# Mutations of a minibinder against a Parvibaculum phasin

The target is a phasin family protein from Parvibaculum sp.

Target sequence: MNDMPREMFDAFTATATAAANGMKRINTELMDFGKARLETDASAAEAIFGAKSMKDMMALQRDFMVSTMEAYTQEATKLRDMTMEVTNEVMGHLPKPLSL

Starting binder sequence: SSSSSGGGGSEAARLAEEEARLTKSKLRALDLAEEIIDSDDDDDEIERKLERLAARYRRRGQPEQAEVVESVLAHFRRMRRAAA

Computed backbone of the complex, before any changes:
């Protein structure tokens, strides 16, 4: 009974599956973030365009710039964490002879 | 192979840092535009100063900062027309 070829194939398959699932998770997050940003940006543009004083227009624009920066910073942190999780999952499935 | 995922996270961090630097520059542009709006100048002079500020940003290769100033100018013009 020789399980080495089967075990290596199964580990390789699990590694490939973990990588594919990880990439899907990251792509889904990017799409969700982009969609939320499009909605947020459109709403902010409407409010800024419709402001009834120069003071209000400039305050809205300032708030939008700051909140946008904060959103992208949070997204970068989230993507970094997701990437590390995917990397760890992929490495946990590497075939025994190919493991580091 | 094991390092490829780290590159994705590193790319996101780099882009967020670039966005933060750009945002700080745009906020400075907005502050300068606010100073012009709040000045004692008449409305025609305010428009000319905003135009010159936006043109200065464009000459220096800073189009996104110029767009901030141009947005302020456009809104100022709309409010002037509504008041006339």
């Amino acid at each position: 009974m020789n399980d080495m070829p089967r075990e290596m194939f199964d580990a390789f398959t699990a590694t490939a599956t973990a990588a594919a699932n990880g990439m899907k998770r990251i792509n889904t997050e990017l799409m969700d973030f982009g969609k939320a940003r499009l909605e947020t940006d459109a709403s902010a543009a409407e409010a800024i365009f419709g402001a009834k004083s120069m003071k209000d227009m400039m305050a809205l624009q300032r708030d939008f710039m700051v909140s946008t920066m904060e959103a992208y910073t949070q997204e970068a942190t989230k993507l970094r964490d997701m990437t590390m999780e995917v990397t760890n999952e992929v490495m946990g499935h590497l075939p025994k002879p190919l493991s580091l | 192979s094991s390092s490829s995922s780290g590159g994705g996270g590193s790319e996101a961090a780099r882009l967020a840092e670039e966005e933060a630097r750009l945002t700080k520059s745009k906020l400075r542009a907005l502050d300068l535009a606010e100073e012009i709006i709040d000045s004692d100048d008449d409305d025609d002079e305010i428009e000319r100063k905003l135009e010159r500020l936006a043109a200065r940003y464009r000459r220096r290769g800073q189009p996104e900062q110029a767009e901030v100033v141009e947005s302020v100018l456009a809104h100022f013009r709309r409010m002037r027309r509504a008041a006339a």

All structures and binding effects described here come from computational prediction, not measurement.

## A12->G/I37->V

The predicted effect of A12->G/I37->V on binding is neutral. Both mutations shorten side chains in binder helix 1. Position 12 loses its methyl group and now only grazes target A76, while V37 still reaches target M54 and M58, as isoleucine did. The starting design is retained.

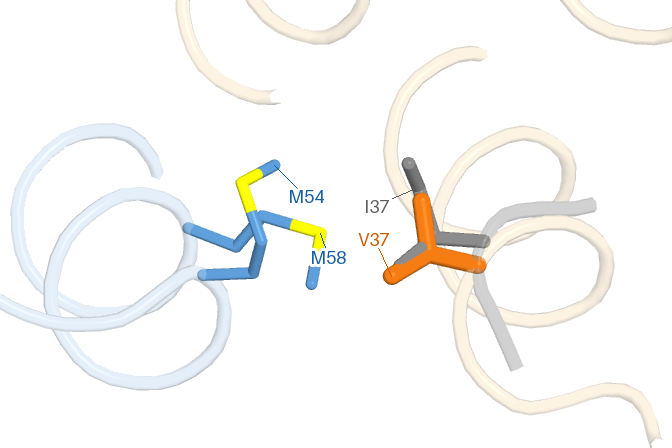
I37->V beside target M54 and M58, with the old side chain in gray, the new one in orange and target residues in blue. Each close-up shows one of several predicted models, with close polar atoms joined by dashes; the text follows the consensus of the predictions, so the two can differ.

## S2->T/T23->D

With S2->T/T23->D, the complex is predicted to stay about as stable as before. Binder position 2 lies in a loop and has no lasting target contact in either form. In helix 1, T23 rests against target M65 and M69, whereas D23 meets T68 and M69. Binder A12 also gains target L30, and binder A13 and A16 gain target A76, which may offset the cost of a charge beside methionine. Neither mutation is kept.

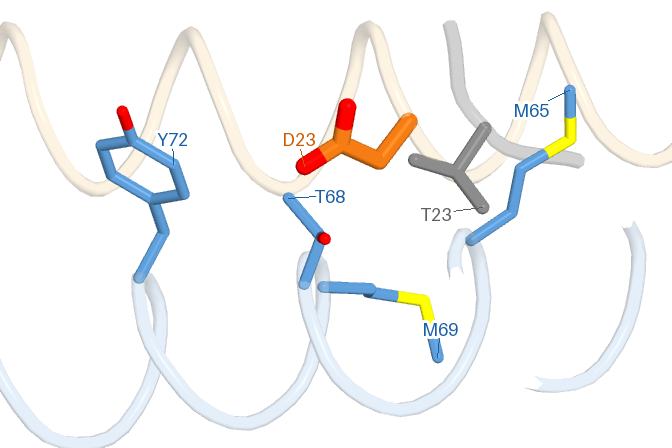
T23->D with target M65, T68, M69 and Y72.

## F76->R/R78->E

For F76->R/R78->E, predicted affinity for the target improves. In binder helix 3, R76 takes over the phenylalanine's contact with target M54, as arginine's long aliphatic stem allows, and E78 gives up the contact R78 made with target F49. Binder H75 loses its hydrogen bond to the backbone of target A51, and binder I37 leaves target M54.

At the start of helix 1, binder A12 settles against target L30, and A13 and A16 against target A76. These alanine contacts may contribute, although they also appeared with S2->T/T23->D without a net gain. Both mutations are carried forward in the best design so far.

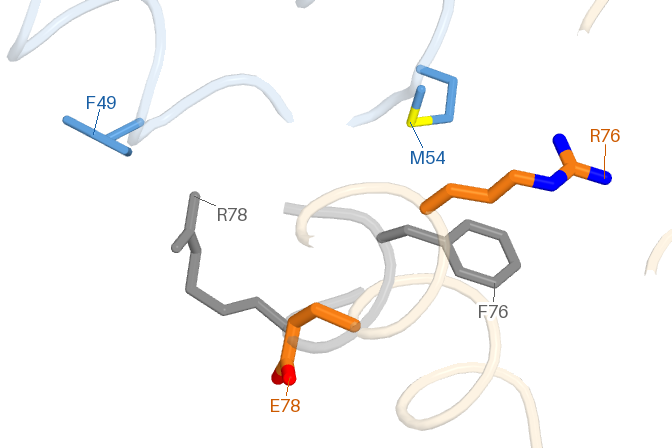
F76->R/R78->E with target F49 and M54.

## E19->M/R76->H

The binder with E19->M/R76->H is predicted to underperform the best design so far by a wide margin. Binder position 19, in helix 1, still touches target Y72, and position 76 still touches target M54. Farther off, binder A12 moves from target L30 to A76, displacing A13 and A16. A new hydrogen bond from binder S71 to target Q61 evidently does not compensate. Helix 1 appears to have slipped, but either mutation could be responsible, and both are dropped.

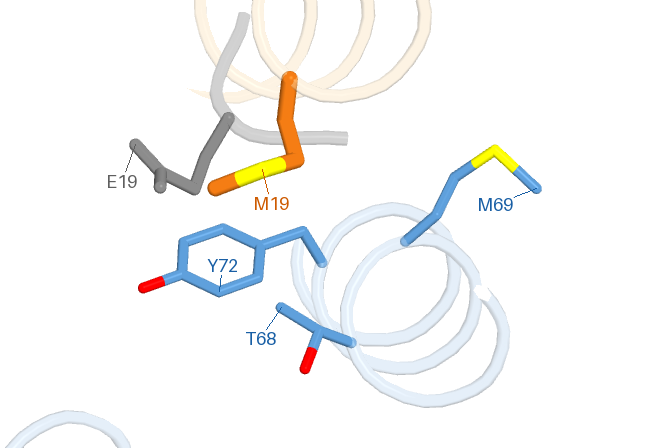
E19->M with target T68, M69 and Y72.

## G6->N/L27->F

G6->N/L27->F probably binds far more loosely than the best design so far, according to the prediction. Binder G6, in the N-terminal loop, brushes target T83, while N6 makes no persistent contact. In helix 1, F27 meets the same target residues as leucine: R62, M65 and V66. Its rigid ring may fit this central site less well, since binder A12 shifts to target A76 and L79 while A13 and A16 lose target A76. The pair is discarded.

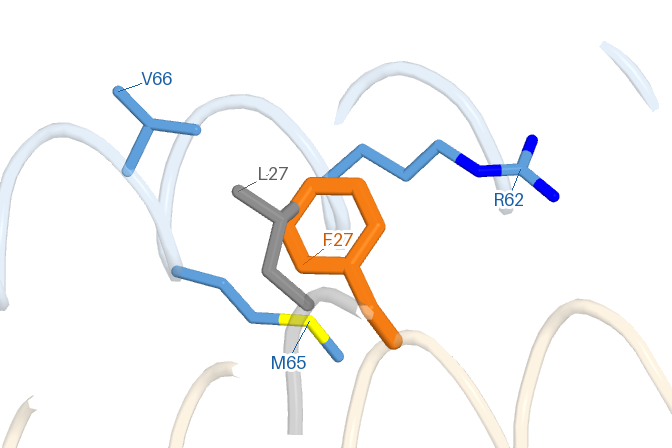
L27->F with target R62, M65 and V66.

## D38->E/V68->L

The interaction made by D38->E/V68->L is predicted to lose much of its strength. Binder position 38, in helix 1, stays clear of the target with either acid. Position 68, in helix 3, touches target M65 before and after. The larger leucine may crowd this methionine, which binder helix 1 also contacts, and A12, A13 and A16 again lose their partners on the target. That reading is tentative, and neither change is retained.

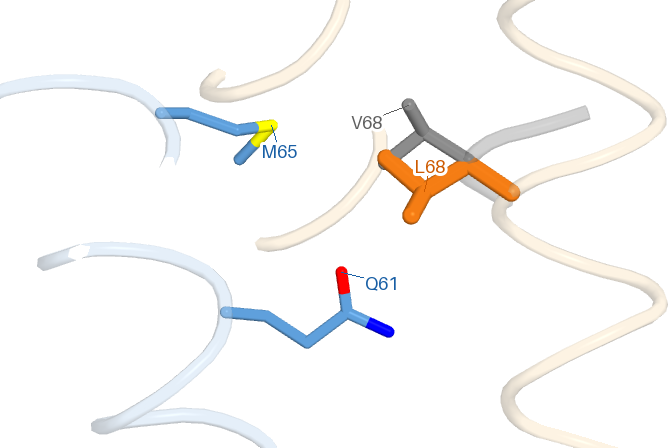
V68->L with target Q61 and M65.

## G6->L/M79->W

G6->L/M79->W has a neutral effect on predicted binding. Binder L6 reaches target V86 and T87, where glycine only skimmed T83. Near the end of helix 3, W79 keeps the methionine's contacts with target loop residues K52 and S53 but loses M54. Gain and loss may cancel, or both sites may simply tolerate bulk. The best design so far is unchanged.

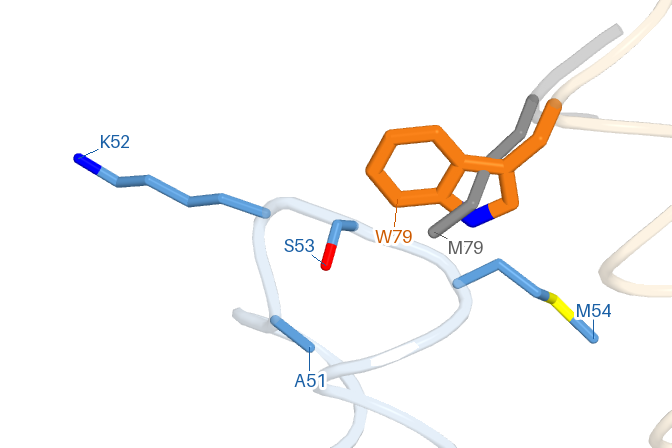
M79->W with target A51, K52, S53 and M54.

## S10->Y/A13->D

Owing to S10->Y/A13->D, the modelled complex weakens sharply. In binder helix 1, S10 lightly touches target T83, and Y10 finds no stable partner. A13 nestles among target A76, L79 and R80, whereas D13 forms only a salt bridge with R80. Binder E17 loses its own bridge to that arginine, and binder A12 and A16 lose target L30 and A76, respectively. The aspartate thus seems to take over an existing charge pair at the expense of nonpolar contact, although the tyrosine may share responsibility. Both are dropped.

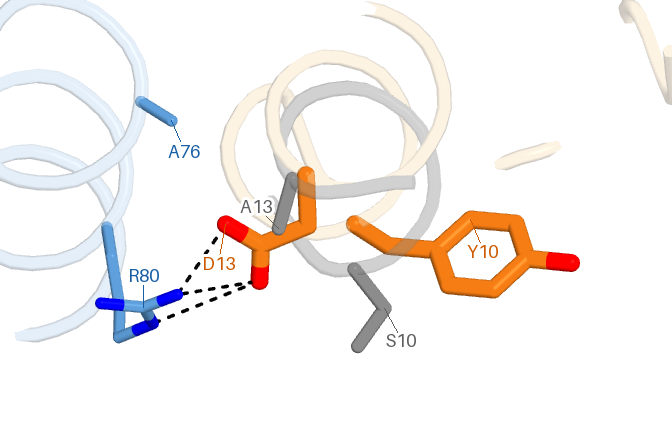
S10->Y/A13->D with target A76 and R80, the old binder laid onto the new pose.

## G9->M/E19->K

With G9->M/E19->K, predicted affinity is maintained. Binder G9, in helix 1, sits at the limit of contact with target I26, L79 and T83. M9 engages I26 and T83 more fully, while binder A13 loses target A76. Binder K19 lies against target Y72 as glutamate did, suggesting that this contact does not need a negative charge. Neither mutation is kept.

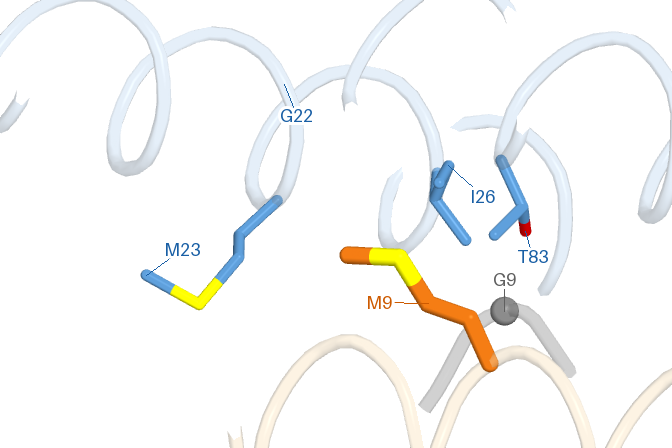
G9->M with target G22, M23, I26 and T83.

## K24->N/K26->F

The K24->N/K26->F mutant is expected to fall far short of the best design so far. These lysines of binder helix 1 lie against methionines, K24 on target M69 and K26 on target M65, presumably through their flexible carbon chains. The shorter N24 loses its contact, while F26 keeps M65. The contacts of binder A12 with target L30, and of A13 and A16 with target A76, also disappear. Both lysines are retained.

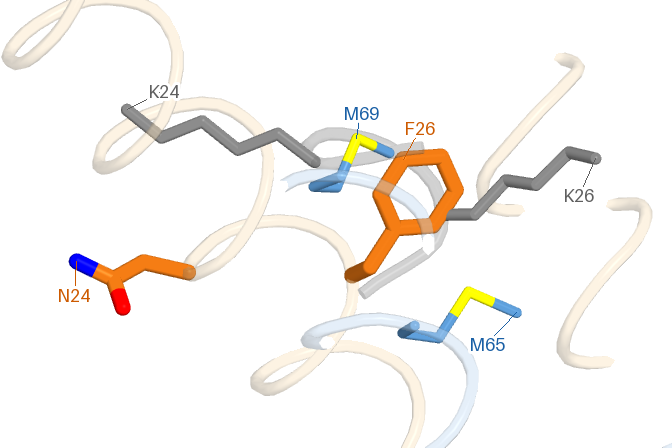
K24->N/K26->F with target M65 and M69.

## E19->M/E78->R

E19->M/E78->R is probably a looser binder than the best design so far, by prediction. Binder M19 stays on target Y72, and restoring R78 recovers the contact with target F49. Binder S71 and H75 gain hydrogen bonds to target Q61 and the A51 backbone, but binder A12, A13 and A16 lose their contacts with target L30 and A76. Both mutants containing M19 so far score poorly in the models, though each carries a second change. The pair is discarded.

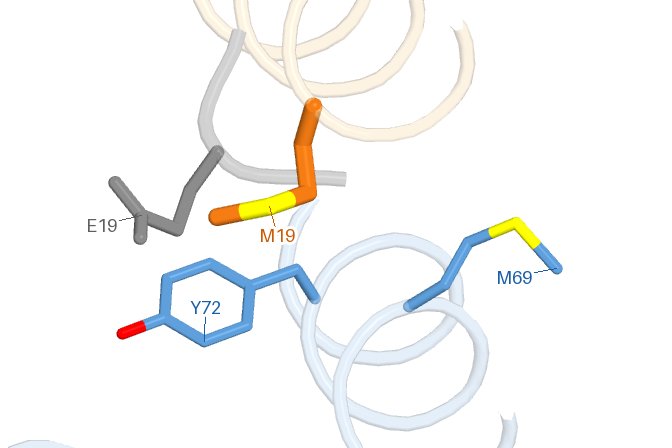
E19->M with target M69 and Y72.

## V72->N/M79->I

The interaction made by V72->N/M79->I gains predicted strength over the best design so far. In binder helix 3, V72 touches target M58, whereas N72 hydrogen-bonds to target Q61, pairing one amide with another. I79 keeps the methionine's contacts with target S53 and M54 and releases K52. The hydrogen bond may help position helix 3, and the compact isoleucine may suit the edge of the target loop, but their contributions cannot be separated. Both join R76 and E78 in the best design so far.

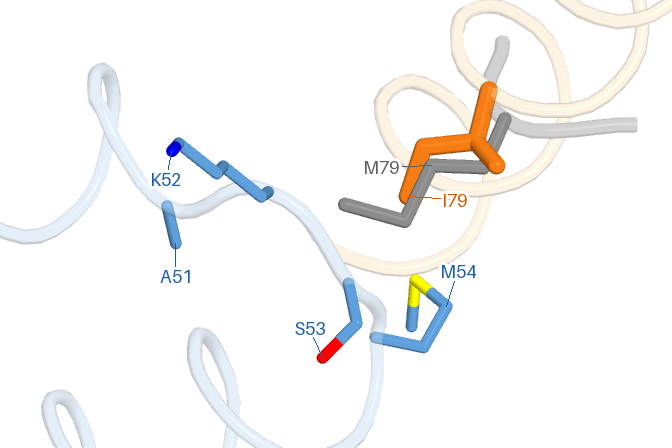
M79->I with target A51, K52, S53 and M54.

## N72->V/H75->R

The computed effect of N72->V/H75->R on binding is neutral. Binder position 72 trades the hydrogen bond to target Q61 for its earlier contact with M58. In the same helix, H75 touches target M57. R75 keeps that contact, adds F49 and hydrogen-bonds to the backbone of target I48, F49 and A51. Arginine is well suited to backbone carbonyls, so it may make up for the lost bond. The mutant is not carried forward.

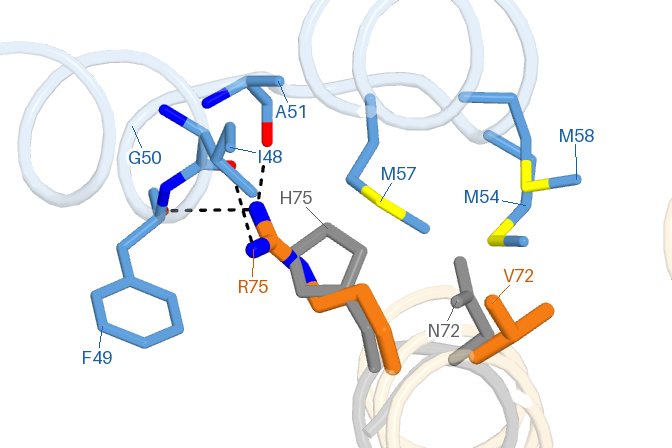
N72->V/H75->R with target I48, F49, G50, A51, M54, M57 and M58.

## E19->P/L30->V

With E19->P/L30->V, the complex is predicted to weaken. Binder L30, in helix 1, spans target M58, Q61, R62 and M65. The shorter V30 reaches only Q61 and M65, and neighboring binder L27 loses M65 too. Binder P19 still touches target Y72, but proline lacks the backbone NH that helical hydrogen bonding uses. Reduced burial, helix strain or both could explain the decline, and the pair is dropped.

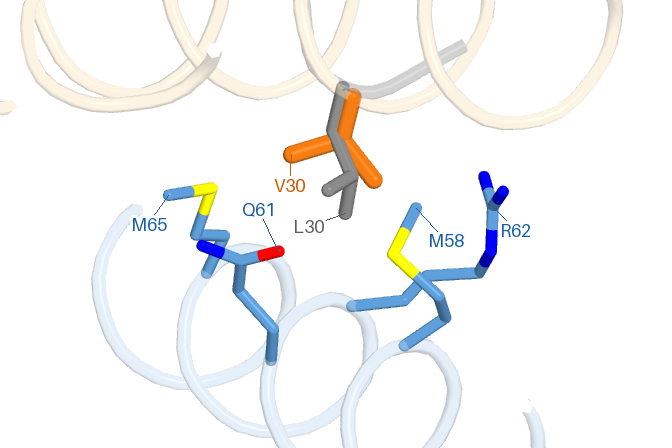
L30->V with target M58, Q61, R62 and M65.

## L27->K/I37->R

For L27->K/I37->R, predicted affinity worsens greatly, and the binder can no longer be placed reliably on the target. In the parent, binder L27 lies against target R62 and M65, and binder I37 against target M58. The mutations put positive charges at these hydrophobic positions of helix 1, one beside the target's arginine. Charge burial and repulsion are plausible causes, but the uncertain structure cannot confirm them. Neither change is kept.

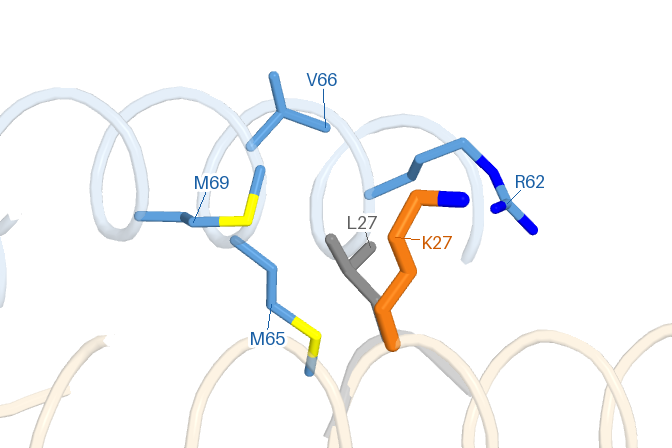
L27->K with target R62, M65, V66 and M69, the mutant laid onto the earlier design's pose.

## A12->K/E34->Q

The binder with A12->K/E34->Q is predicted to match the best design so far. In helix 1, K12 preserves the alanine's contact with target L30. Q34 stays against target M58 but, being uncharged, loses the salt bridge to R62, while binder N72 gains target M54. The bridge appears dispensable here, perhaps because binder D31 also pairs with that arginine. The parent is retained.

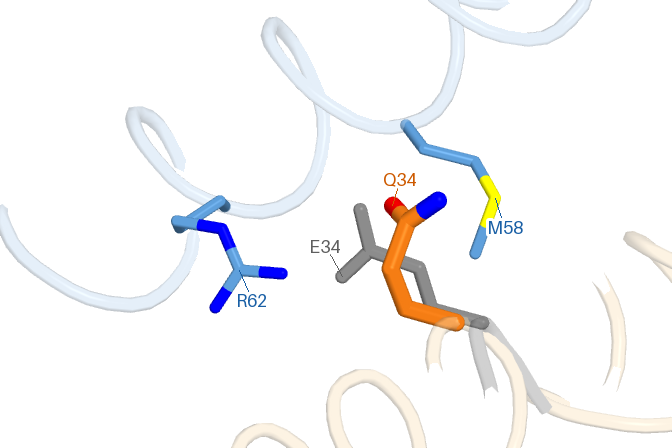
E34->Q with target M58 and R62.

## E19->A/R76->A

In the models, E19->A/R76->A is probably indistinguishable from the best design so far. Binder A19 still touches target Y72, and binder A76 still touches target M54, which binder I37 and N72 now reach as well. Neither long, charged side chain seems essential, so the earlier gain from F76->R/R78->E is unlikely to rest on arginine's charge at position 76. The alanines are not carried forward.

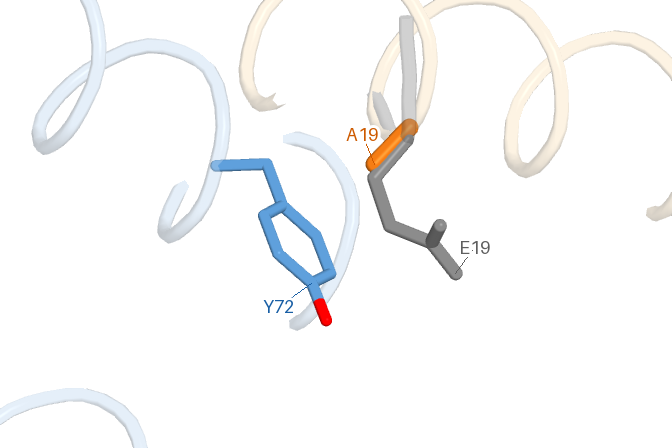
E19->A with target Y72.

## E19->D/I79->M

The interaction made by E19->D/I79->M loses much of its predicted strength. Binder D19 remains on target Y72, and M79 touches target S53 and M54 just as isoleucine did, so the local contacts do not explain the drop. Binder A12 again slides from target L30 to A76 and L79, and A13 and A16 lose target A76. Aspartate's low helix propensity may contribute, as may the reversion at position 79. Both are dropped.

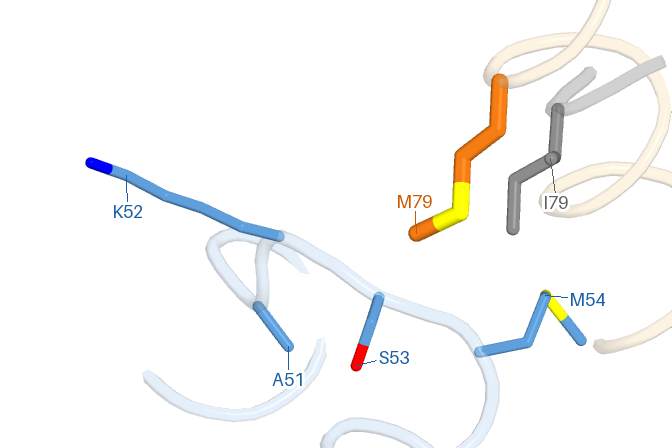
I79->M with target A51, K52, S53 and M54.

## T23->S/E34->P

The predicted effect of T23->S/E34->P is strongly negative, and no trustworthy bound arrangement emerges. In the parent, binder T23 sits among target M65, T68 and M69, and binder E34 touches target M58 and pairs with R62. Serine removes a methyl group, while proline removes a charge and can distort helix 1. Because Q34 was tolerated, backbone disruption is a likelier cause than charge loss, although serine may contribute. The pair is discarded.

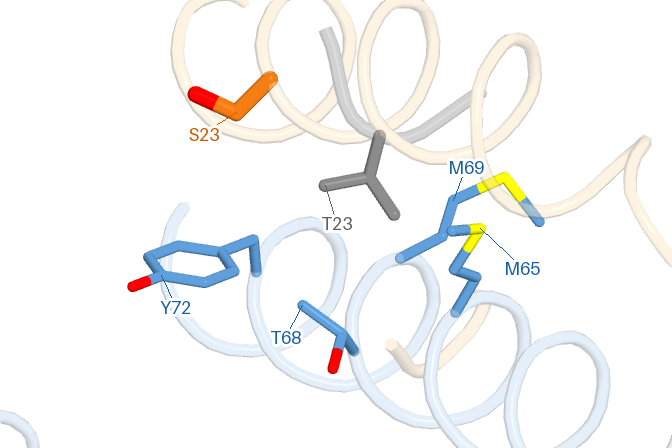
T23->S with target M65, T68, M69 and Y72, the mutant laid onto the earlier design's pose.

## Final design: V72->N/F76->R/R78->E/M79->I

The best design overall carries these four mutations, all in helix 3. It is predicted to bind far better than the starting design, and its interface is modelled with confidence.

Final binder sequence: SSSSSGGGGSEAARLAEEEARLTKSKLRALDLAEEIIDSDDDDDEIERKLERLAARYRRRGQPEQAEVVESNLAHRREIRRAAA

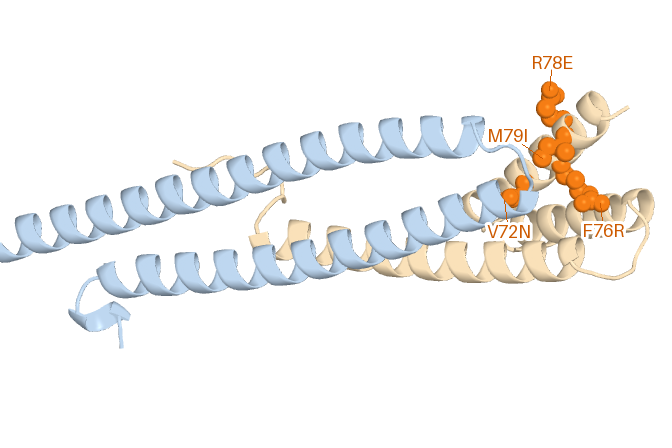
The final complex, with the target in pale blue, the binder in pale orange and side chains that differ from the start as orange spheres.

## What the predictions favor

Because mutations came in pairs, these preferences are inferences. The predictions favor an unbroken binder helix 1 along the target's methionine-rich face. Leucines at binder positions 27 and 30 cover target M58, Q61, R62 and M65, flanked by T23, the stems of K24 and K26, a branched aliphatic residue at 37, and V68 from helix 3. Alanines at binder positions 13 and 16 fit against target A76, with position 12 on target L30. Most weakened mutants lose this arrangement, although it does not guarantee a gain.

Binder acids complement the target's arginines, E17 at R80 and D31 and E34 at R62, though glutamine is tolerated at 34. Binder position 19, on target Y72, accepts glutamate, lysine or alanine, whereas every mutant with methionine, aspartate or proline there is predicted to be weaker.

In helix 3, the models favor N72 toward target Q61 together with I79 at target S53 and M54, with V72 plus R75 as a comparable alternative. They also favor E78 with arginine or alanine at binder position 76. They argue against proline in helix 1, charge at binder positions 13, 27 and 37, extra bulk at 26, 27 and 68, and shorter side chains at 24 and 30.